Changing a nanobody against a DUF2470 domain protein

The target is a DUF2470 domain-containing protein from Cyanophyceae.

Target sequence: MSEPISELISAAVGDRICAHMNKDHADAVLIYAQFYGQEQNASHALMESVTAEAMTLKVQSETGEKRVQVPFVPPLVDAKEAHHRLVELLKAARSAGSES

Starting nanobody sequence: QVQLVETGGGLVQAGGSLRLSCVASGGISSIIAVGWFRQAPGKERDFVAGIYLKYGITYYQDSVKGRFTISRDNAKNTVYLQMNSLKPEDTAVYYCKAILRGGLRDFESNAVWGRGTLVTVSS

Nothing here is measured in the laboratory, as all structures and effects on binding are computed predictions.

The first candidate changes lysine 54 to glycine in the binder's CDR2 loop (numbering is sequential along each chain), and is predicted to strengthen binding greatly over the starting design. Lys54 only grazes target Gln38 and Gln40, so little is given up. With glycine, the binder gains contacts from Ile32, Ile57 and Leu104 to target Gly37, Ala96 and Arg67, respectively, while its Phe37 leaves target Pro75. Glycine's small size and flexibility may let the loops settle closer. This candidate becomes the reference, the design on which new changes are made and judged.

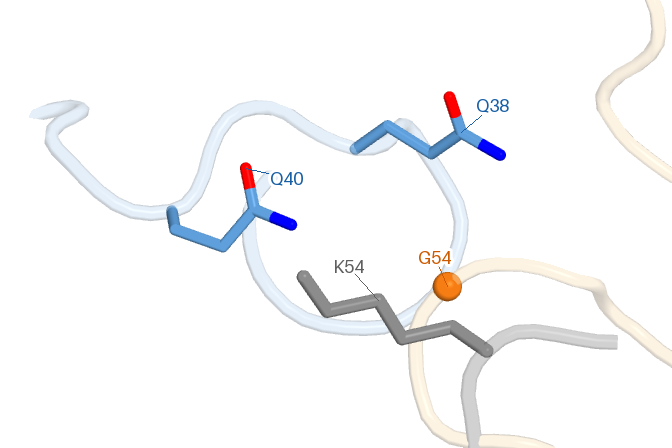
Lysine 54 (gray) to glycine (orange), with target Gln38 and Gln40 in blue. Here and below, any dashes link polar atoms that lie close in one sampled model; the text goes by what most predictions agree on, which may be fewer bonds.

Changing isoleucine 31 to valine and isoleucine 32 to leucine, both in CDR1, is expected to help. Where Ile31 merely brushes target Gln38, Val31 makes a backbone hydrogen bond to it. Binder Leu32 keeps the packing against target Gln38 and Pro71 but gives up Gly37. The new hydrophobic shapes may seat the loop better, though neither can be credited alone. Both enter the reference.

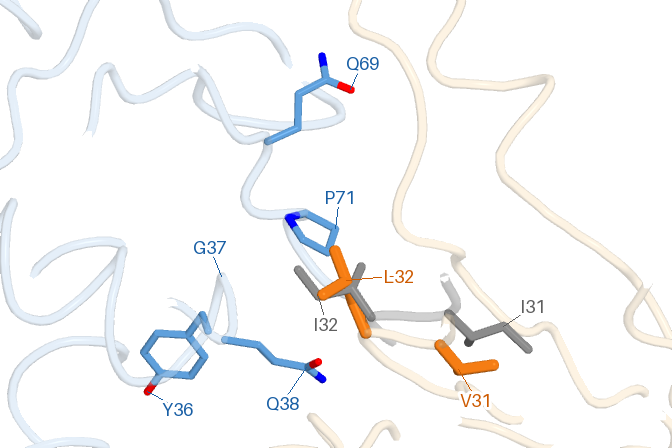
Isoleucine 31 to valine and isoleucine 32 to leucine, near target Gly37, Gln38 and Pro71.

The next candidate takes alanine 33 to tryptophan in CDR1 and isoleucine 57 to glutamine in CDR2. It is far inferior by the score, and cannot be placed reliably on the target. In the reference, Ala33 lies just against target Val73, and Ile57 covers a hydrophobic patch of target Phe35, Tyr36, Ala92, Ala93 and Ala96. Tryptophan may be too bulky, glutamine too polar, or both.

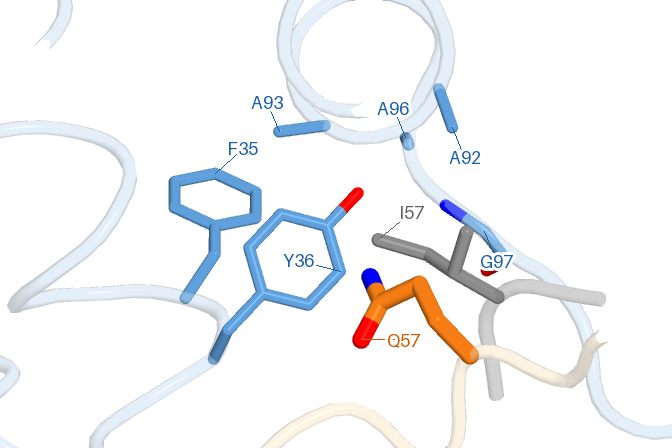
Isoleucine 57 to glutamine, with target Phe35, Tyr36, Ala92, Ala93 and Ala96.

In CDR1, serine 29 to tyrosine with leucine 32 to threonine is computed to be highly unfavorable. Tyr29 loses serine's light contact with target Gln38. Thr32 stays on target Pro71 and hydrogen bonds to the Tyr36 backbone, but stops packing against Gln38. Binder Ile57 also slips off target Phe35 and Ala93, so lost packing may outweigh the new bond.

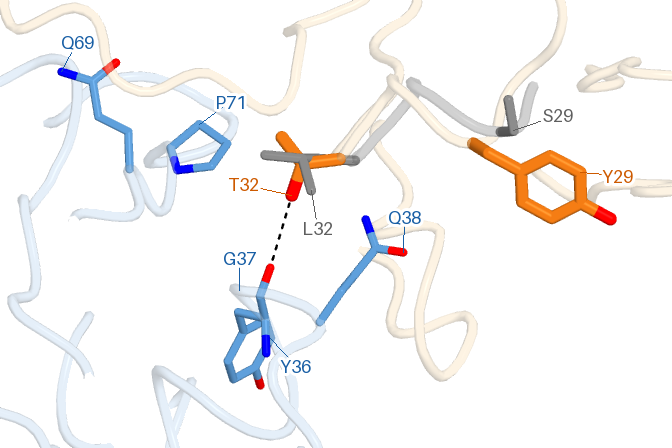
Serine 29 to tyrosine and leucine 32 to threonine, near target Tyr36, Gln38 and Pro71.

Two CDR2 changes, tyrosine 52 to proline and leucine 53 to glutamine, are together predicted to weaken binding. Tyr52 rests against target Tyr36, Pro71, Val73 and Leu89 and hydrogen bonds to the backbone of Pro71 and Val73. Proline hardly reaches target Pro71, binder Gln53 finds no lasting partner, and the nanobody shifts position. Losing the tyrosine is a plausible cause, though the pair does not isolate it.

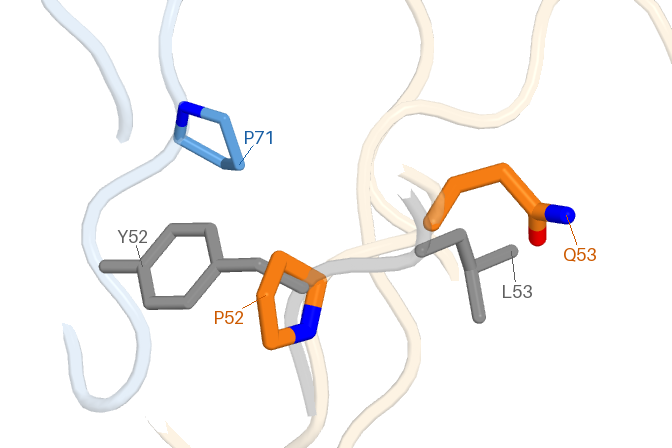
Tyrosine 52 to proline and leucine 53 to glutamine near target Pro71, with the old binder laid onto the new pose.

Changing tyrosine 55 to phenylalanine in CDR2 is computed to be about neutral. Either ring lies against target Phe35 and Gln40, which suggests that the hydroxyl adds little. The reference keeps tyrosine.

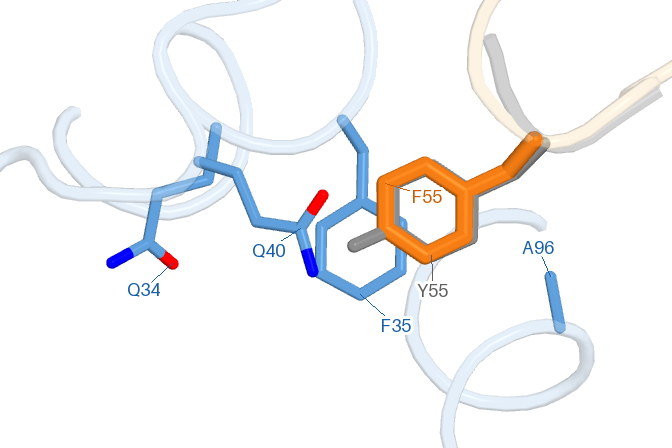
Tyrosine 55 to phenylalanine, beside target Phe35 and Gln40.

In CDR3, arginine 101 to serine is expected to hurt. Arginine hydrogen bonds to target Gln38, which serine is probably too short to reach. The effect spreads, as binder Leu32 and Ile57 leave target Pro71 and Phe35, and binder Tyr59 loses a hydrogen bond to target Glu88.

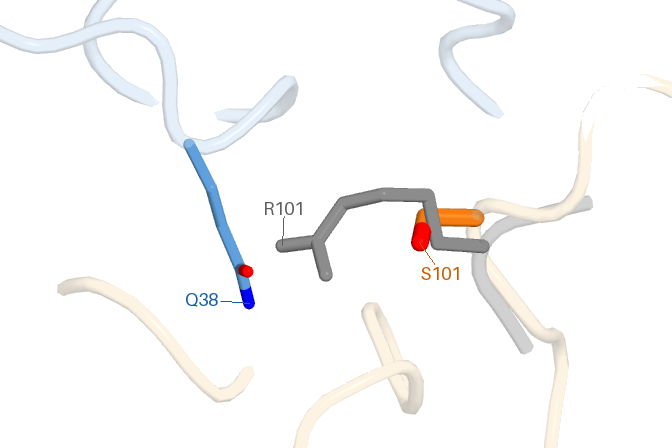
Arginine 101 to serine, with target Gln38.

A candidate changing leucine 32 to aspartate in CDR1 is inferior by the score. Aspartate still meets target Pro71 but no longer Gln38. Binder Tyr52 also loses its hold on target Val73, and binder Tyr59 its bond to target Glu88. A short, charged side chain is probably costly to bury where leucine sits.

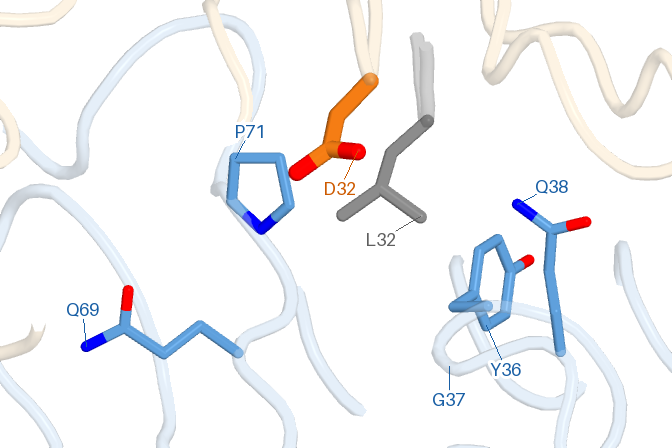
Leucine 32 to aspartate, near target Gln38 and Pro71.

Leucine 53 to threonine, in CDR2, leaves predicted binding essentially unchanged. A glancing contact with target Gln38 becomes a hydrogen bond, and binder Leu32 picks up target Gly37, but binder Ile57 loses target Phe35. The gains and the loss may cancel, and the change is not kept.

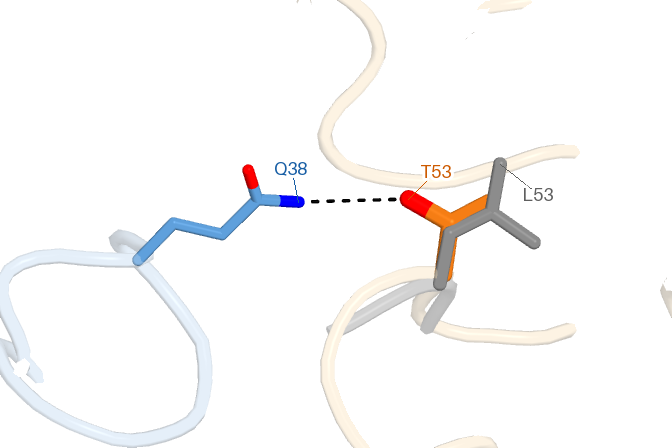
Leucine 53 to threonine, beside target Gln38.

With leucine 32 changed to arginine in CDR1, the candidate is about level by the score. Arg32 lies against target Gly37 and Pro71 and hydrogen bonds to the backbone of Gly37 and Gln69. Binder Tyr52 and Tyr59 lose the same contacts as with aspartate, but arginine's long hydrocarbon stem and new bonds may make up for that. Leucine stays in the reference.

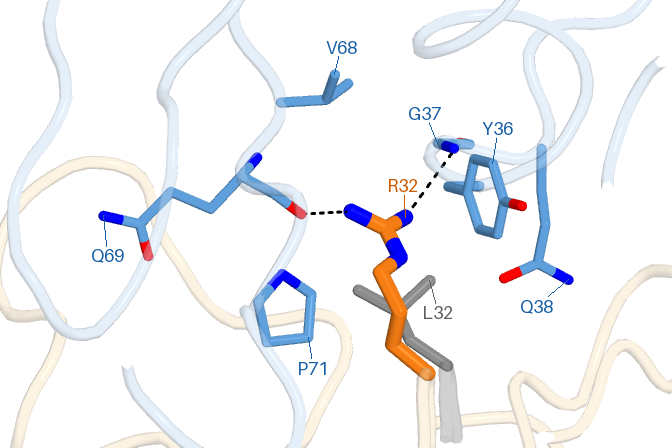
Leucine 32 to arginine, with target Gly37, Gln69 and Pro71.

Changing alanine 33 to valine in CDR1 is predicted to strengthen binding. Alanine scarcely reaches target Val73, whereas valine packs against both Pro71 and Val73, apparently filling a small hydrophobic gap. The binder's Phe37 and Tyr59 now meet target Val73 too, and Tyr59 takes over the hydrogen bond to its backbone from binder Tyr52, which also loses some packing. Val33 joins the reference.

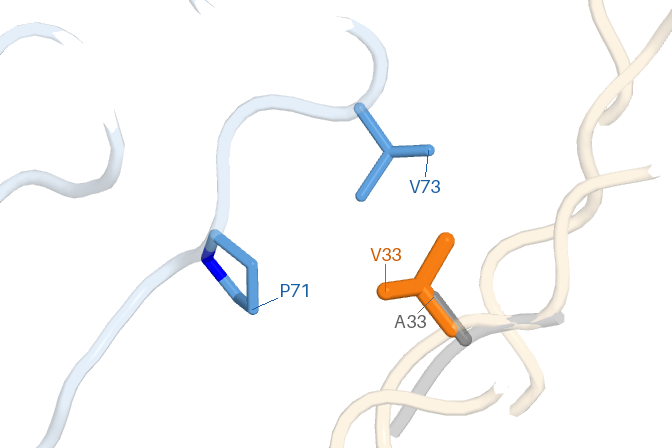
Alanine 33 to valine, with target Pro71 and Val73.

Another candidate combines tyrosine 52 to phenylalanine and isoleucine 57 to methionine in CDR2 with phenylalanine 107 to glycine in CDR3. It is computed to be strongly unfavorable, and its placement on the target is uncertain. The changes remove the tyrosine hydroxyl, the likely partner of the target's Pro71 backbone, reshape the side chain on the hydrophobic patch, and delete a ring that covers target Glu53, Ala54, Gln69 and Pro71. Any of these could contribute.

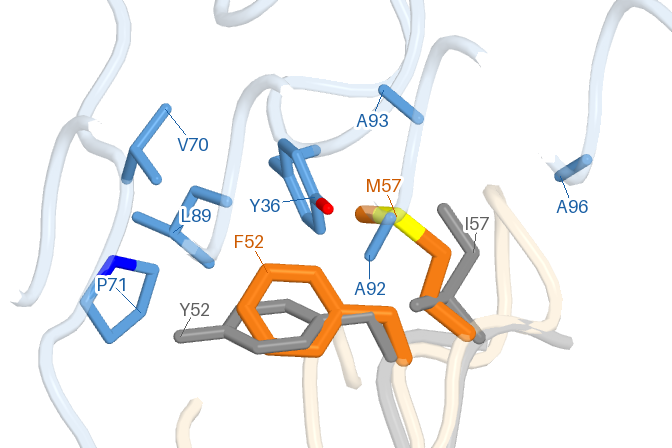
Tyrosine 52 to phenylalanine and isoleucine 57 to methionine, laid onto the reference pose near target Tyr36, Pro71, Leu89 and Ala92.

In CDR2, leucine 53 to proline is expected to hurt badly. Leucine itself only skims target Gln38, but with proline, binder Val31 and Leu32 also lose their contacts with that residue. Since threonine is tolerated here, the likely problem is proline's constraint on the backbone, passed on to neighboring CDR1.

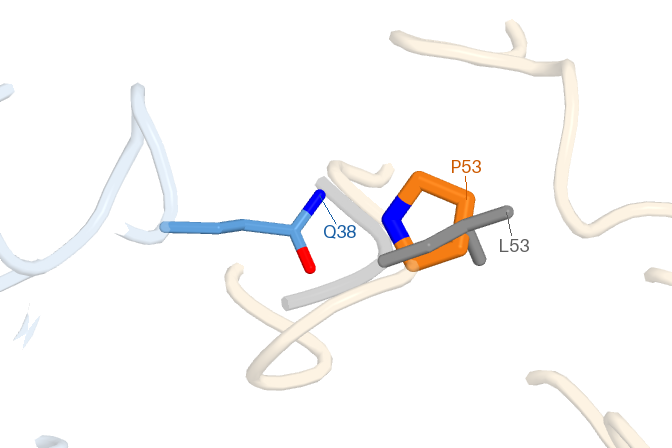
Leucine 53 to proline, near target Gln38.

Three CDR3 changes, glycine 103 to asparagine, glutamate 108 to tyrosine and alanine 111 to glutamate, are together computed to be favorable. Glu108 has no stable partner, while Tyr108 both packs against and hydrogen bonds to target Glu53. Removing a negative charge near that acid may also help. Binder position 103 still only grazes target Gln69, and position 111 remains unengaged. The contacts point to the tyrosine without proving its role, and all three changes pass into the reference.

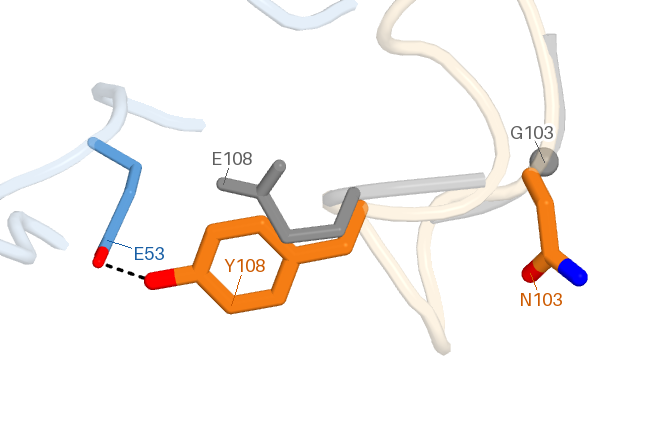
Glutamate 108 to tyrosine and glycine 103 to asparagine, with target Glu53.

Changing arginine 101 to tyrosine in CDR3 is predicted to weaken binding sharply. No dependable pose emerges, so there are no new contacts to explain the result. Taken with the serine candidate, it suggests that arginine's long, flexible reach to target Gln38, and perhaps its charge, is hard to replace.

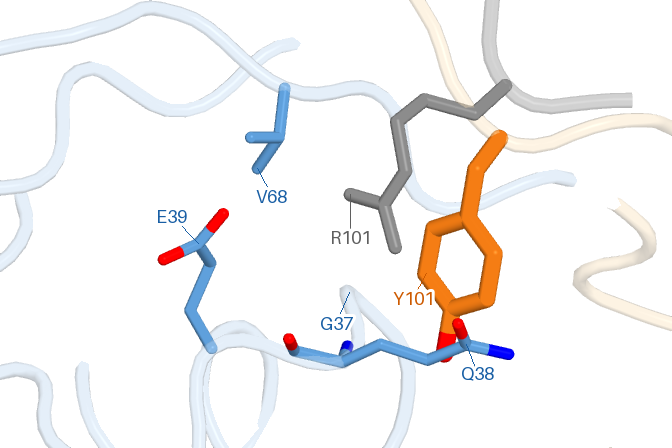
Arginine 101 to tyrosine, laid onto the reference pose near target Gln38 and Glu39.

Leucine 104 to glycine with arginine 105 to glycine, both in CDR3, gives a candidate that is inferior by the score. The packing of Leu104 against target Arg67 and Gln69 disappears, while binder position 105 has no lasting contact either way. That lost packing, or a looser loop, may explain the decline.

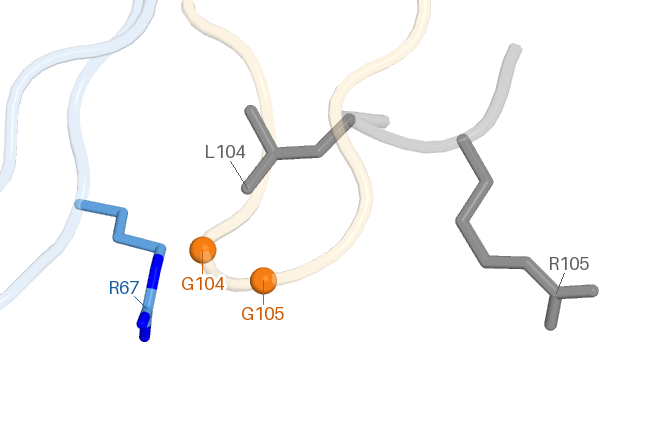
Leucine 104 and arginine 105 to glycine near target Arg67, with the old binder laid onto the new pose.

The best design overall carries Val31, Leu32, Val33, Gly54, Asn103, Tyr108 and Glu111. It is far superior to the start by the score, and its interface is predicted with confidence.

Final sequence: QVQLVETGGGLVQAGGSLRLSCVASGGISSVLVVGWFRQAPGKERDFVAGIYLGYGITYYQDSVKGRFTISRDNAKNTVYLQMNSLKPEDTAVYYCKAILRGNLRDFYSNEVWGRGTLVTVSS

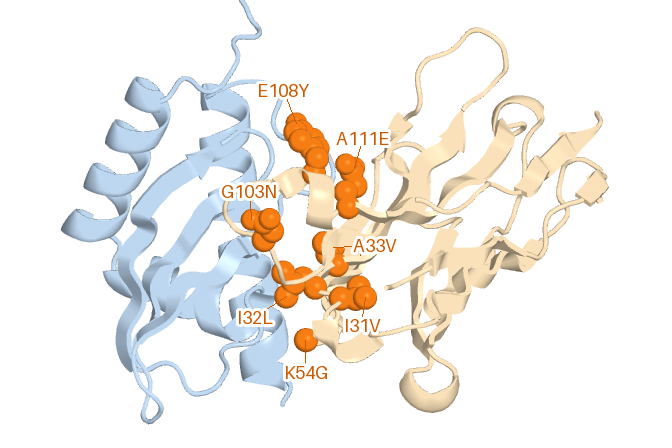
The final complex, with the target pale blue, the binder pale orange and the side chains that differ from the start as orange spheres.

The predictions favor a binder that surrounds target Pro71, Val73 and Pro74 with hydrophobic side chains: Leu32, a modestly sized Val33, Ile99, and the framework rings Phe37 and Phe47. Binder Tyr52 and Tyr59 add hydrogen bonds to the backbone of that stretch. On the target's helices, the favored design places isoleucine at binder position 57 and an aromatic ring at 55, with glycine preferred to lysine at 54.

Around this core, the predictions favor holding target Gln38 through binder Arg101 and a backbone hydrogen bond at Val31, keeping binder Leu104 against target Arg67 and Gln69, and meeting target Glu53 with the binder's aromatic Phe107 and Tyr108. In the binder, they disfavor aspartate at 32, proline at 53, and serine or tyrosine at 101. Less certainly, since these changes come in combinations, they argue against great bulk at 33, replacing Tyr52 or Ile57, and stripping CDR3's contact residues to glycine.